The binder covered a stretch of β-strands on a YokE-like PH domain-containing protein from Geodermatophilaceae, together with neighbouring loops, one of which presented a leucine and a phenylalanine side by side. Every structure and every effect on binding described here came from computation, and none was measured in an experiment.

Target sequence: MPTDPLAAFLIGQLTQDGHDVVTVLRVTQGRLPGPGSAQALGVAGGRLYLAHAGLFGQPTLADISLDTVTGVDVRVAKRLTGTRRELSVWTGDATLRFTVVDDDTAVERFLRAVRSGQAGTSAD

Starting minibinder, 65 residues: LNTPITKEEFAEATQIYINAAKDYEESAFGKNPDPDRALMLSLYLRSYAKEVIEGAEQIAEIEAQ

Structure prediction before any mutation:
């Protein structure tokens, strides 16, 4: 599968909203109620976006401001089923956590995009 | 999809939304708070609420025909 449907949805929505550059990372989150665990994260326009499967089988989108993000990192964690790469998005008192399913190049681009977006909202 | 939602599909979706809302309240304000889970649920709940409202409107339109 060369194109992930949630990533494609996210890129399409953000491009339609006028964003020229959209950085995307494919992740999973398995401990929430809902029809599926796959998600796509995106960074554009000083915001972090989350595309996920909706209740009726269509993709939907949530977002937060990068103003609320204090840091981002990926670490290797041991699980019963082997090792996992886990993304943490820190927001002070709480953290969004995801399992990464994209390759390291995509991860590096995504981390850089979040950090650049934070610098842009803080500086200048 | 072009296929209208059924009442059964709407009921199942609504139950998922209700369960997520209960999980959010327990995570945010329960005896053993889990702020990480509460944050994640809050993102999902915003999008789920829109879907439930739109689904309810669709059911009401079908029944009015």
């Amino acid at each position: 599968m060369p194109t992930d449907p949630l990533a494609a949805f996210l890129i399409g929505q953000l491009t339609q909203d006028g964003h020229d550059v959209v950085t995307v990372l494919r992740v999973t989150q398995g401990r929430l109620p809902g029809p599926g665990s796959a998600q796509a994260l995106g960074v554009a326009g000083g915001r972090l976006y989350l595309a996920h499967a909706g209740l009726f089988g269509q993709p939907t989108l949530a977002d937060i401001s990068l103003d609320t993000v204090t840091g981002v990192d990926v670490r290797v964690a041991k699980r019963l089923t082997g090792t996992r790469r886990e993304l943490s998005v820190w927001t002070g008192d709480a953290t969004l956590r995801f399992t990464v399913v994209d390759d390291d190049t995509a991860v590096e681009r995504f981390l850089r995009a979040v950090r650049s977006g934070q610098a842009g909202t803080s500086a200048d | 999809l072009n296929t209208p939602i059924t009442k059964e599909e709407f009921a199942e979706a609504t139950q998922i939304y209700i369960n997520a809302a209960k999980d959010y309240e327990e995570s945010a304000f329960g005896k053993n708070p889990d702020p990480d889970r509460a944050l994640m649920l809050s993102l999902y709940l915003r999008s789920y609420a829109k879907e439930v409202i739109e689904g309810a409107e669709q059911i009401a339109e079908i029944e009015a025909q």

The binder's second helix supplied most of the starting interface. At one end, its D36 paired with target R97; in the middle, its L39, M40 and L43 gathered around target L96; and farther along, its Y44, S47 and Y48 met target H52. The target's L55 and F56 loop lay against binder E51, with further cover from I5 in the binder's opening loop and A13 and I16 in its first helix. Each variant was compared with the reference, meaning the best design up to that point.

## Variant 1: A13K

A13K ranked far lower than the starting design. In the first helix, the alanine's methyl group had rested against target L55 and F56. With lysine, the binder could not be placed reliably, plausibly because a long, charged side chain suited this close hydrophobic contact poorly.

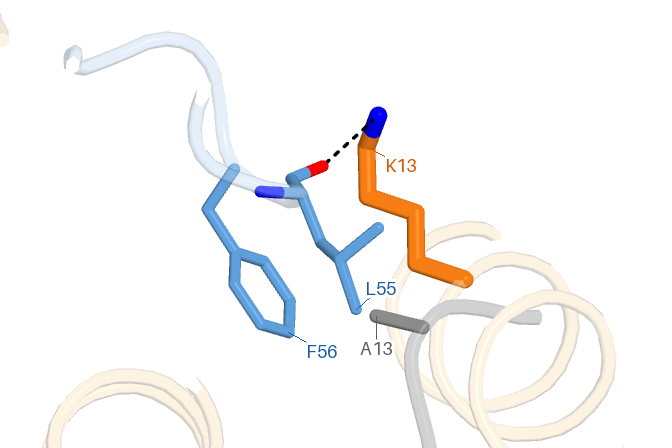
A13K is shown with the old side chain in gray, the new one in orange, and target L55 and F56 in blue. Here and below, any dashes link polar atoms that lie close in one sampled model; the discussion ignores those that don't recur across predictions.

## Variant 2: A13L

Predicted binding was weaker with A13L. Although leucine is hydrophobic, it kept neither of the alanine's contacts with target L55 and F56, and the binder adopted a different pose. This suggested that size mattered here even without a charge.

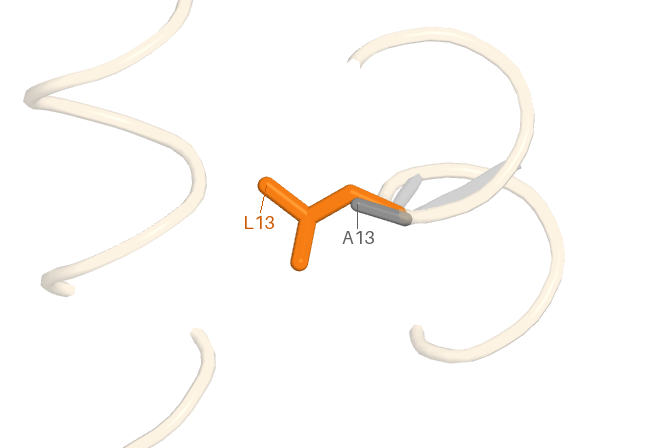
A13L is shown with the old binder laid onto the new pose and no target residue near enough to draw.

## Variant 3: R46H

R46H, in the second helix, was predicted to be harmless but was not kept. The arginine had hydrogen-bonded to the backbone of target D63, whereas histidine found no consistent partner. Binder S47 also lost its contact with target T60, so neither interaction seemed essential.

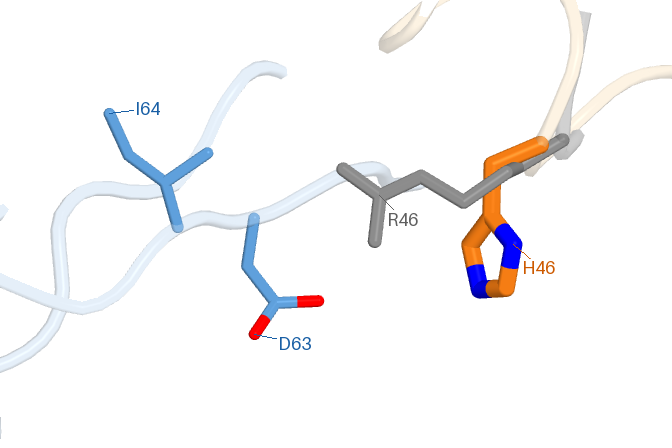
R46H appears beside target D63 and I64.

## Variant 4: D36Y

D36Y was predicted to be very harmful. The aspartate had formed a salt bridge with target R97 while touching target T95 and hydrogen-bonding to its backbone. Tyrosine yielded no dependable model of the complex, and either its bulk or the missing charge could have been responsible.

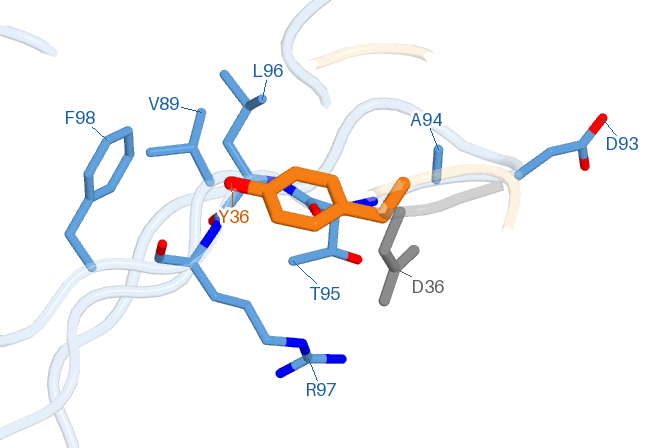
D36Y is laid onto the earlier pose, near target T95, L96 and R97.

## Variant 5: I16R and A20I

Together, I16R and A20I ranked higher and became the new reference. In the first helix, R16 replaced a hydrophobic contact with target L55 by a hydrogen bond to that residue's backbone. Binder A20 had only grazed target P33, and I20 had no regular partner.

Elsewhere, binder Y48 gained contact with target G54 but lost its hydrogen bond to the P33 backbone, while binder M40 and S47 parted from target Q29 and T60, respectively. This comparison could not assign the gain to either substitution.

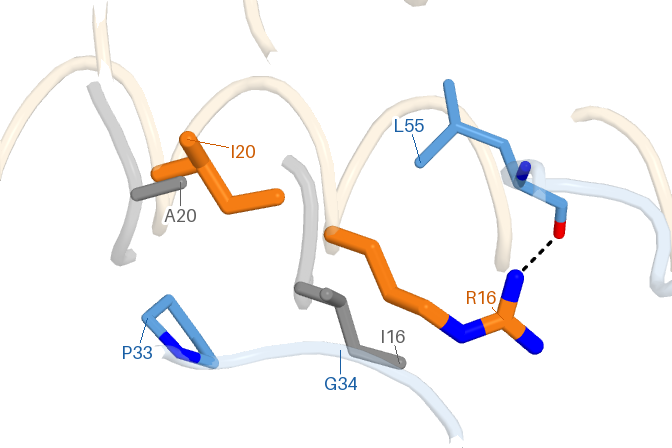
I16R and A20I are shown with target P33, G34 and L55.

## Variant 6: M40V and E51H

Predicted affinity decreased with M40V and E51H, both in the second helix. The shorter valine still touched target L32 and L96 but no longer reached F98. Histidine preserved the glutamate's contacts and added hydrogen bonds to target Q58 and T60, and binder L1 met target F56. The added contacts did not make a better design, though the cost could not be traced to one substitution.

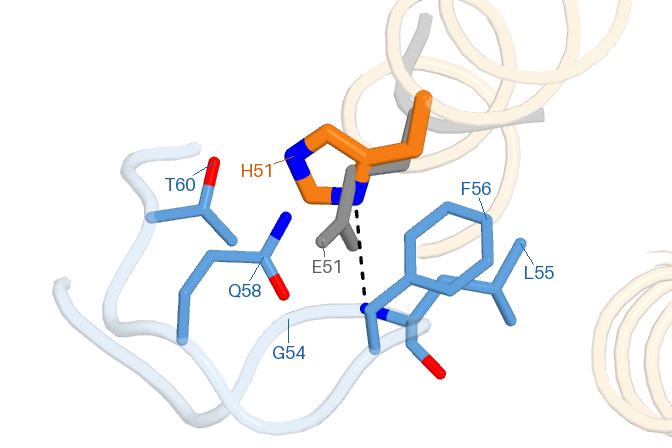
E51H is shown among target G54, L55, F56, Q58 and T60.

## Variant 7: Y44I

Y44I left the ranking essentially unchanged, and the tyrosine stayed. Isoleucine, lacking a hydroxyl, gave up the hydrogen bond to target Q39 but still lay against H52. Binder F10 gained contact with target F56, and binder R16 and Y17 settled against target L55, which may have compensated.

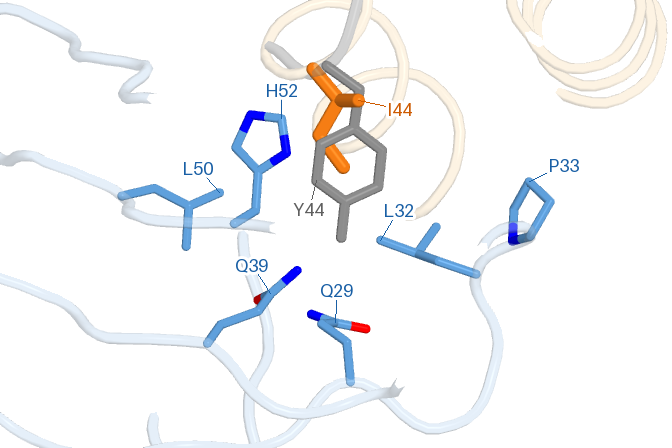
Y44I appears with nearby target residues, including Q39 and H52.

## Variant 8: D36I

D36I was far inferior by the score. Isoleucine still touched target T95 but could form neither the backbone hydrogen bond nor the salt bridge to target R97, and binder L43 lost target L96. New contacts elsewhere, including binder F10 with target F56, did not offset this. The aspartate's polar interactions thus appeared to matter more than filling the space.

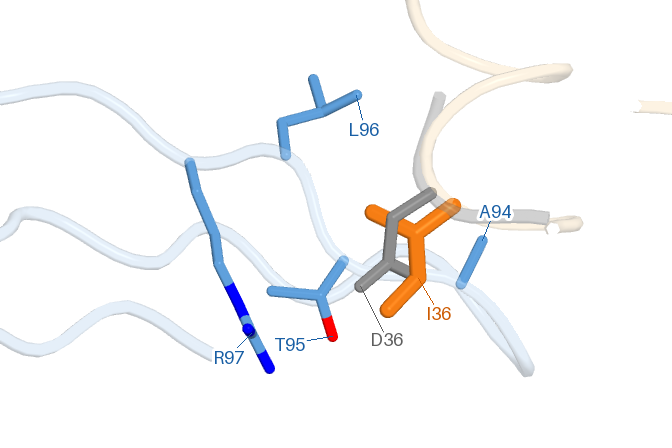
D36I is shown against target A94, T95, L96 and R97.

## Variant 9: E51F

E51F ranked lower than the reference. Glutamate had lain along target G54, L55 and F56 and accepted a hydrogen bond from the L55 backbone. Phenylalanine touched only target T60, so losing that hold on the loop was a likely cause.

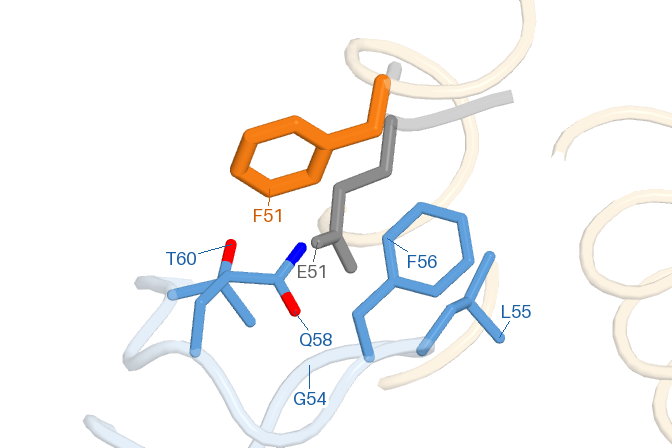
E51F appears with target G54, L55, F56, Q58 and T60.

## Variant 10: Y48G

With Y48G, predicted binding was much weaker. The tyrosine had covered target H52, G54 and L55 and hydrogen-bonded to the A53 backbone, and without it no trustworthy pose emerged. Glycine removes the whole side chain and tends to loosen helices, either of which might have mattered in this background.

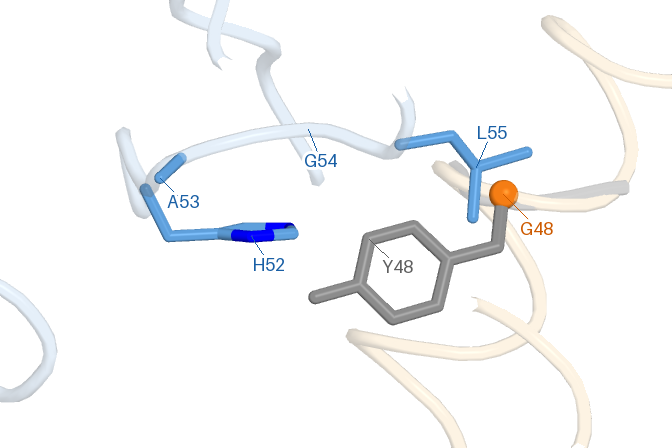
Y48G is shown beside target H52, A53, G54 and L55.

## Variant 11: I5P

I5P was predicted to be helpful and was carried forward. Proline touched target F56 as isoleucine had, while binder F10 gained contact with that same residue and binder Y17 with target L55. Because proline restricts the backbone, it may have steadied the opening loop and helped seat the first helix.

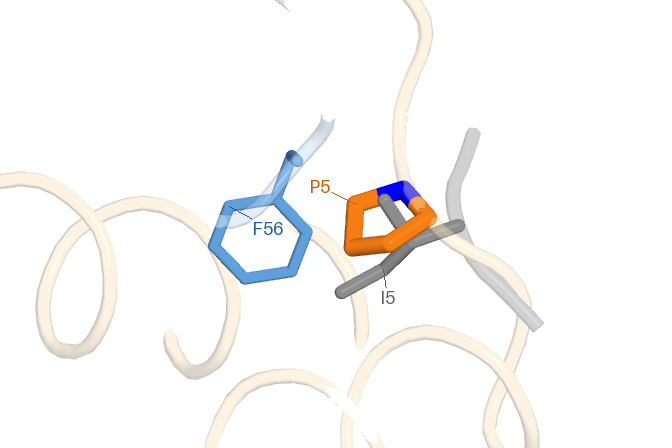
I5P is shown next to target F56.

## Variant 12: R16I

Restoring isoleucine with R16I made little difference to predicted affinity, so the reference kept arginine. Hydrophobic contact with target L55 replaced the backbone hydrogen bond. Binder Y48 gained contacts with target A53 and T60, while binder Y17 and L43 lost target L55 and I64, respectively. Either residue served at position 16, which cautioned against crediting arginine alone for variant 5.

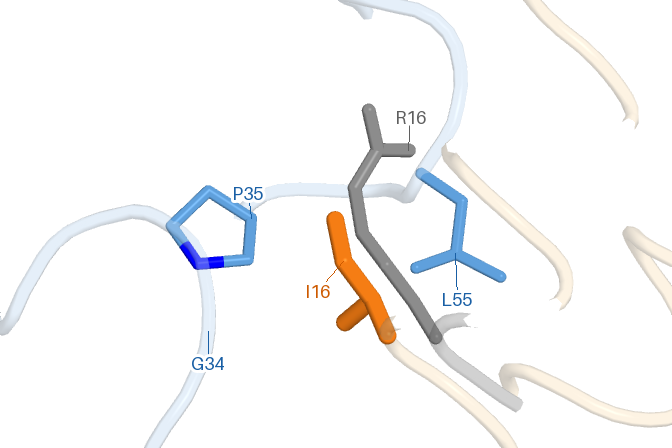
R16I appears with target G34, P35 and L55.

## Variant 13: Y48G

Made in the reference carrying P5, Y48G ranked higher and was kept. Glycine gave up the tyrosine's contacts with target H52 and G54 and only brushed L55. Binder R37 also lost its hydrogen bond to the target R31 backbone, and binder Y44 lost target L32.

These losses did not explain the gain. Only I5P distinguished this design from variant 10, so the predicted effect of removing the tyrosine depended on a residue far away in the sequence.

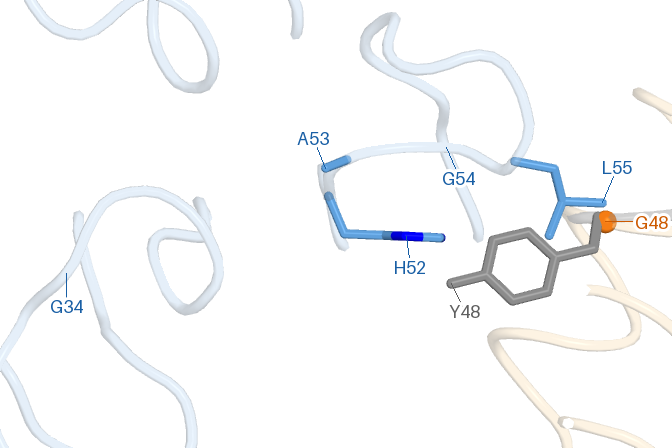
Y48G is shown with target G34, H52, A53, G54 and L55.

## Variant 14: A13V

A13V was inferior by the score. Valine retained the contacts with target L55 and F56, but binder F10 lost F56, even as the second helix gained contacts with target R31 and L32. Alongside the lysine and leucine results, this pointed to a site with little room beyond a methyl group.

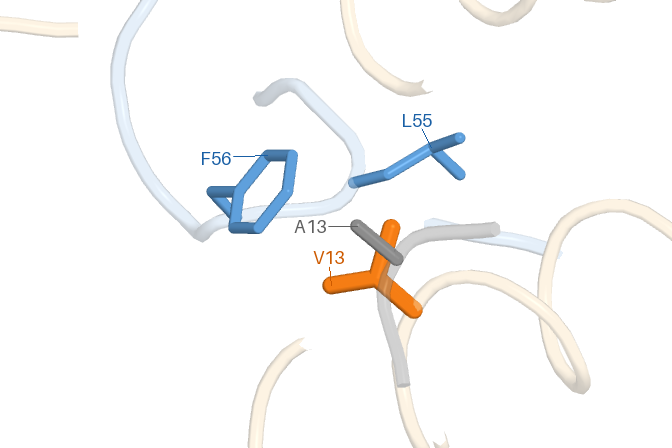
A13V appears beside target L55 and F56.

## Variant 15: S27A

S27A was predicted to be neutral and was not adopted. Neither serine nor alanine at this first-helix position made lasting contact with the target, consistent with a site outside the interface.

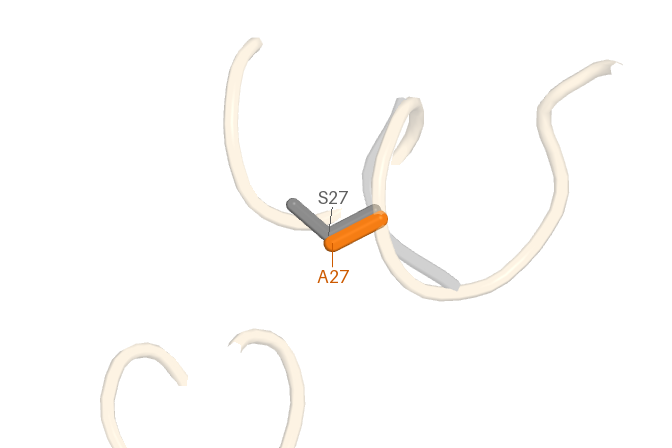
S27A is shown with no target residue close enough to draw.

## Variant 16: D36N

Predicted affinity decreased sharply with D36N, and the binder's placement became uncertain. Asparagine is nearly the size of aspartate and can still form hydrogen bonds, but it is uncharged. This was the clearest indication that the salt bridge to target R97 mattered, since every replacement tried here had removed the charge.

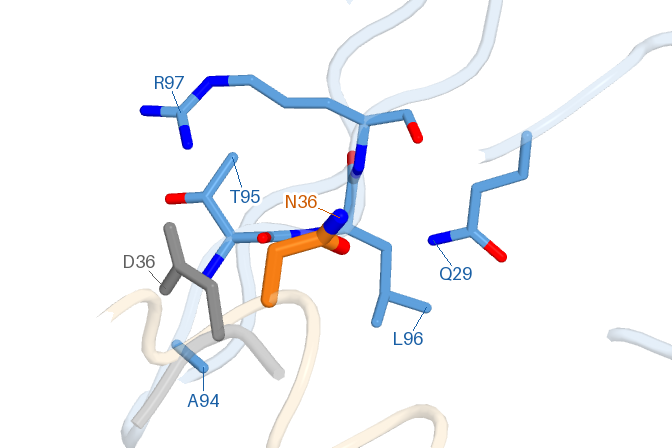
D36N is shown with target Q29, A94, T95, L96 and R97.

## Variant 17: E9F and Y44T

The combination of E9F and Y44T ranked far lower. Binder E9, in the first helix, had only skimmed target F56, whereas binder Y44 had hydrogen-bonded to target Q39 and leaned on H52. No reliable complex was obtained, and since isoleucine had been tolerated at position 44, the drop could not simply be blamed on losing tyrosine.

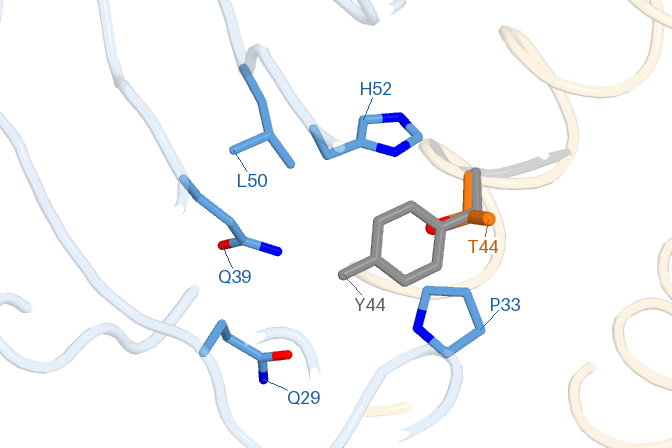
Y44T appears with target Q29, P33, Q39, L50 and H52.

## The final design and the target's preferences

The best design carried I5P, I16R, A20I and Y48G. It ranked far higher than the start, and its interface was predicted with confidence.

Final sequence: LNTPPTKEEFAEATQRYINIAKDYEESAFGKNPDPDRALMLSLYLRSGAKEVIEGAEQIAEIEAQ

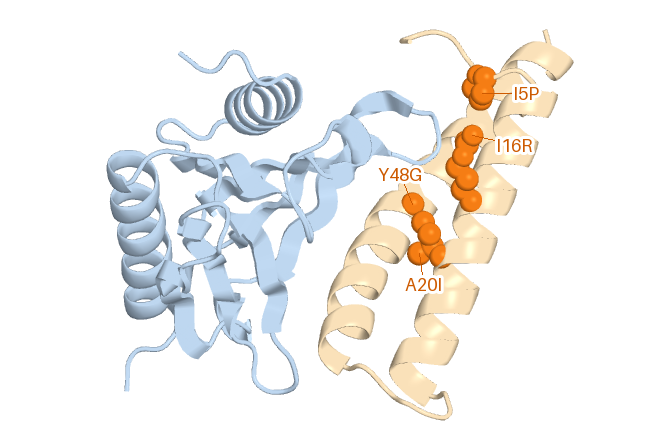
The final complex is shown with the target in pale blue, the binder in pale orange, and side chains that differ from the start as orange spheres.

The predictions favored a binder that held two separate sites. On the target's strands, they called for aspartate at binder position 36, facing target R97 and the T95 backbone; aromatic, aliphatic and amide replacements all ranked far lower. Beside it, the binder's hydrophobic L39, M40 and L43 covered target L96, although none was tested alone.

At the target's L55 and F56 loop, the predictions favored a small alanine at binder position 13, with proline at 5 and the rings of binder F10 and Y17 providing further cover. Glutamate at binder position 51, able to hydrogen-bond to the loop's backbone, was preferred to phenylalanine. Binder positions 16, 27, 44 and 46 each tolerated an alternative. The changes to avoid were enlarging residue 13, neutralizing residue 36, and placing glycine at 48 without the proline at 5.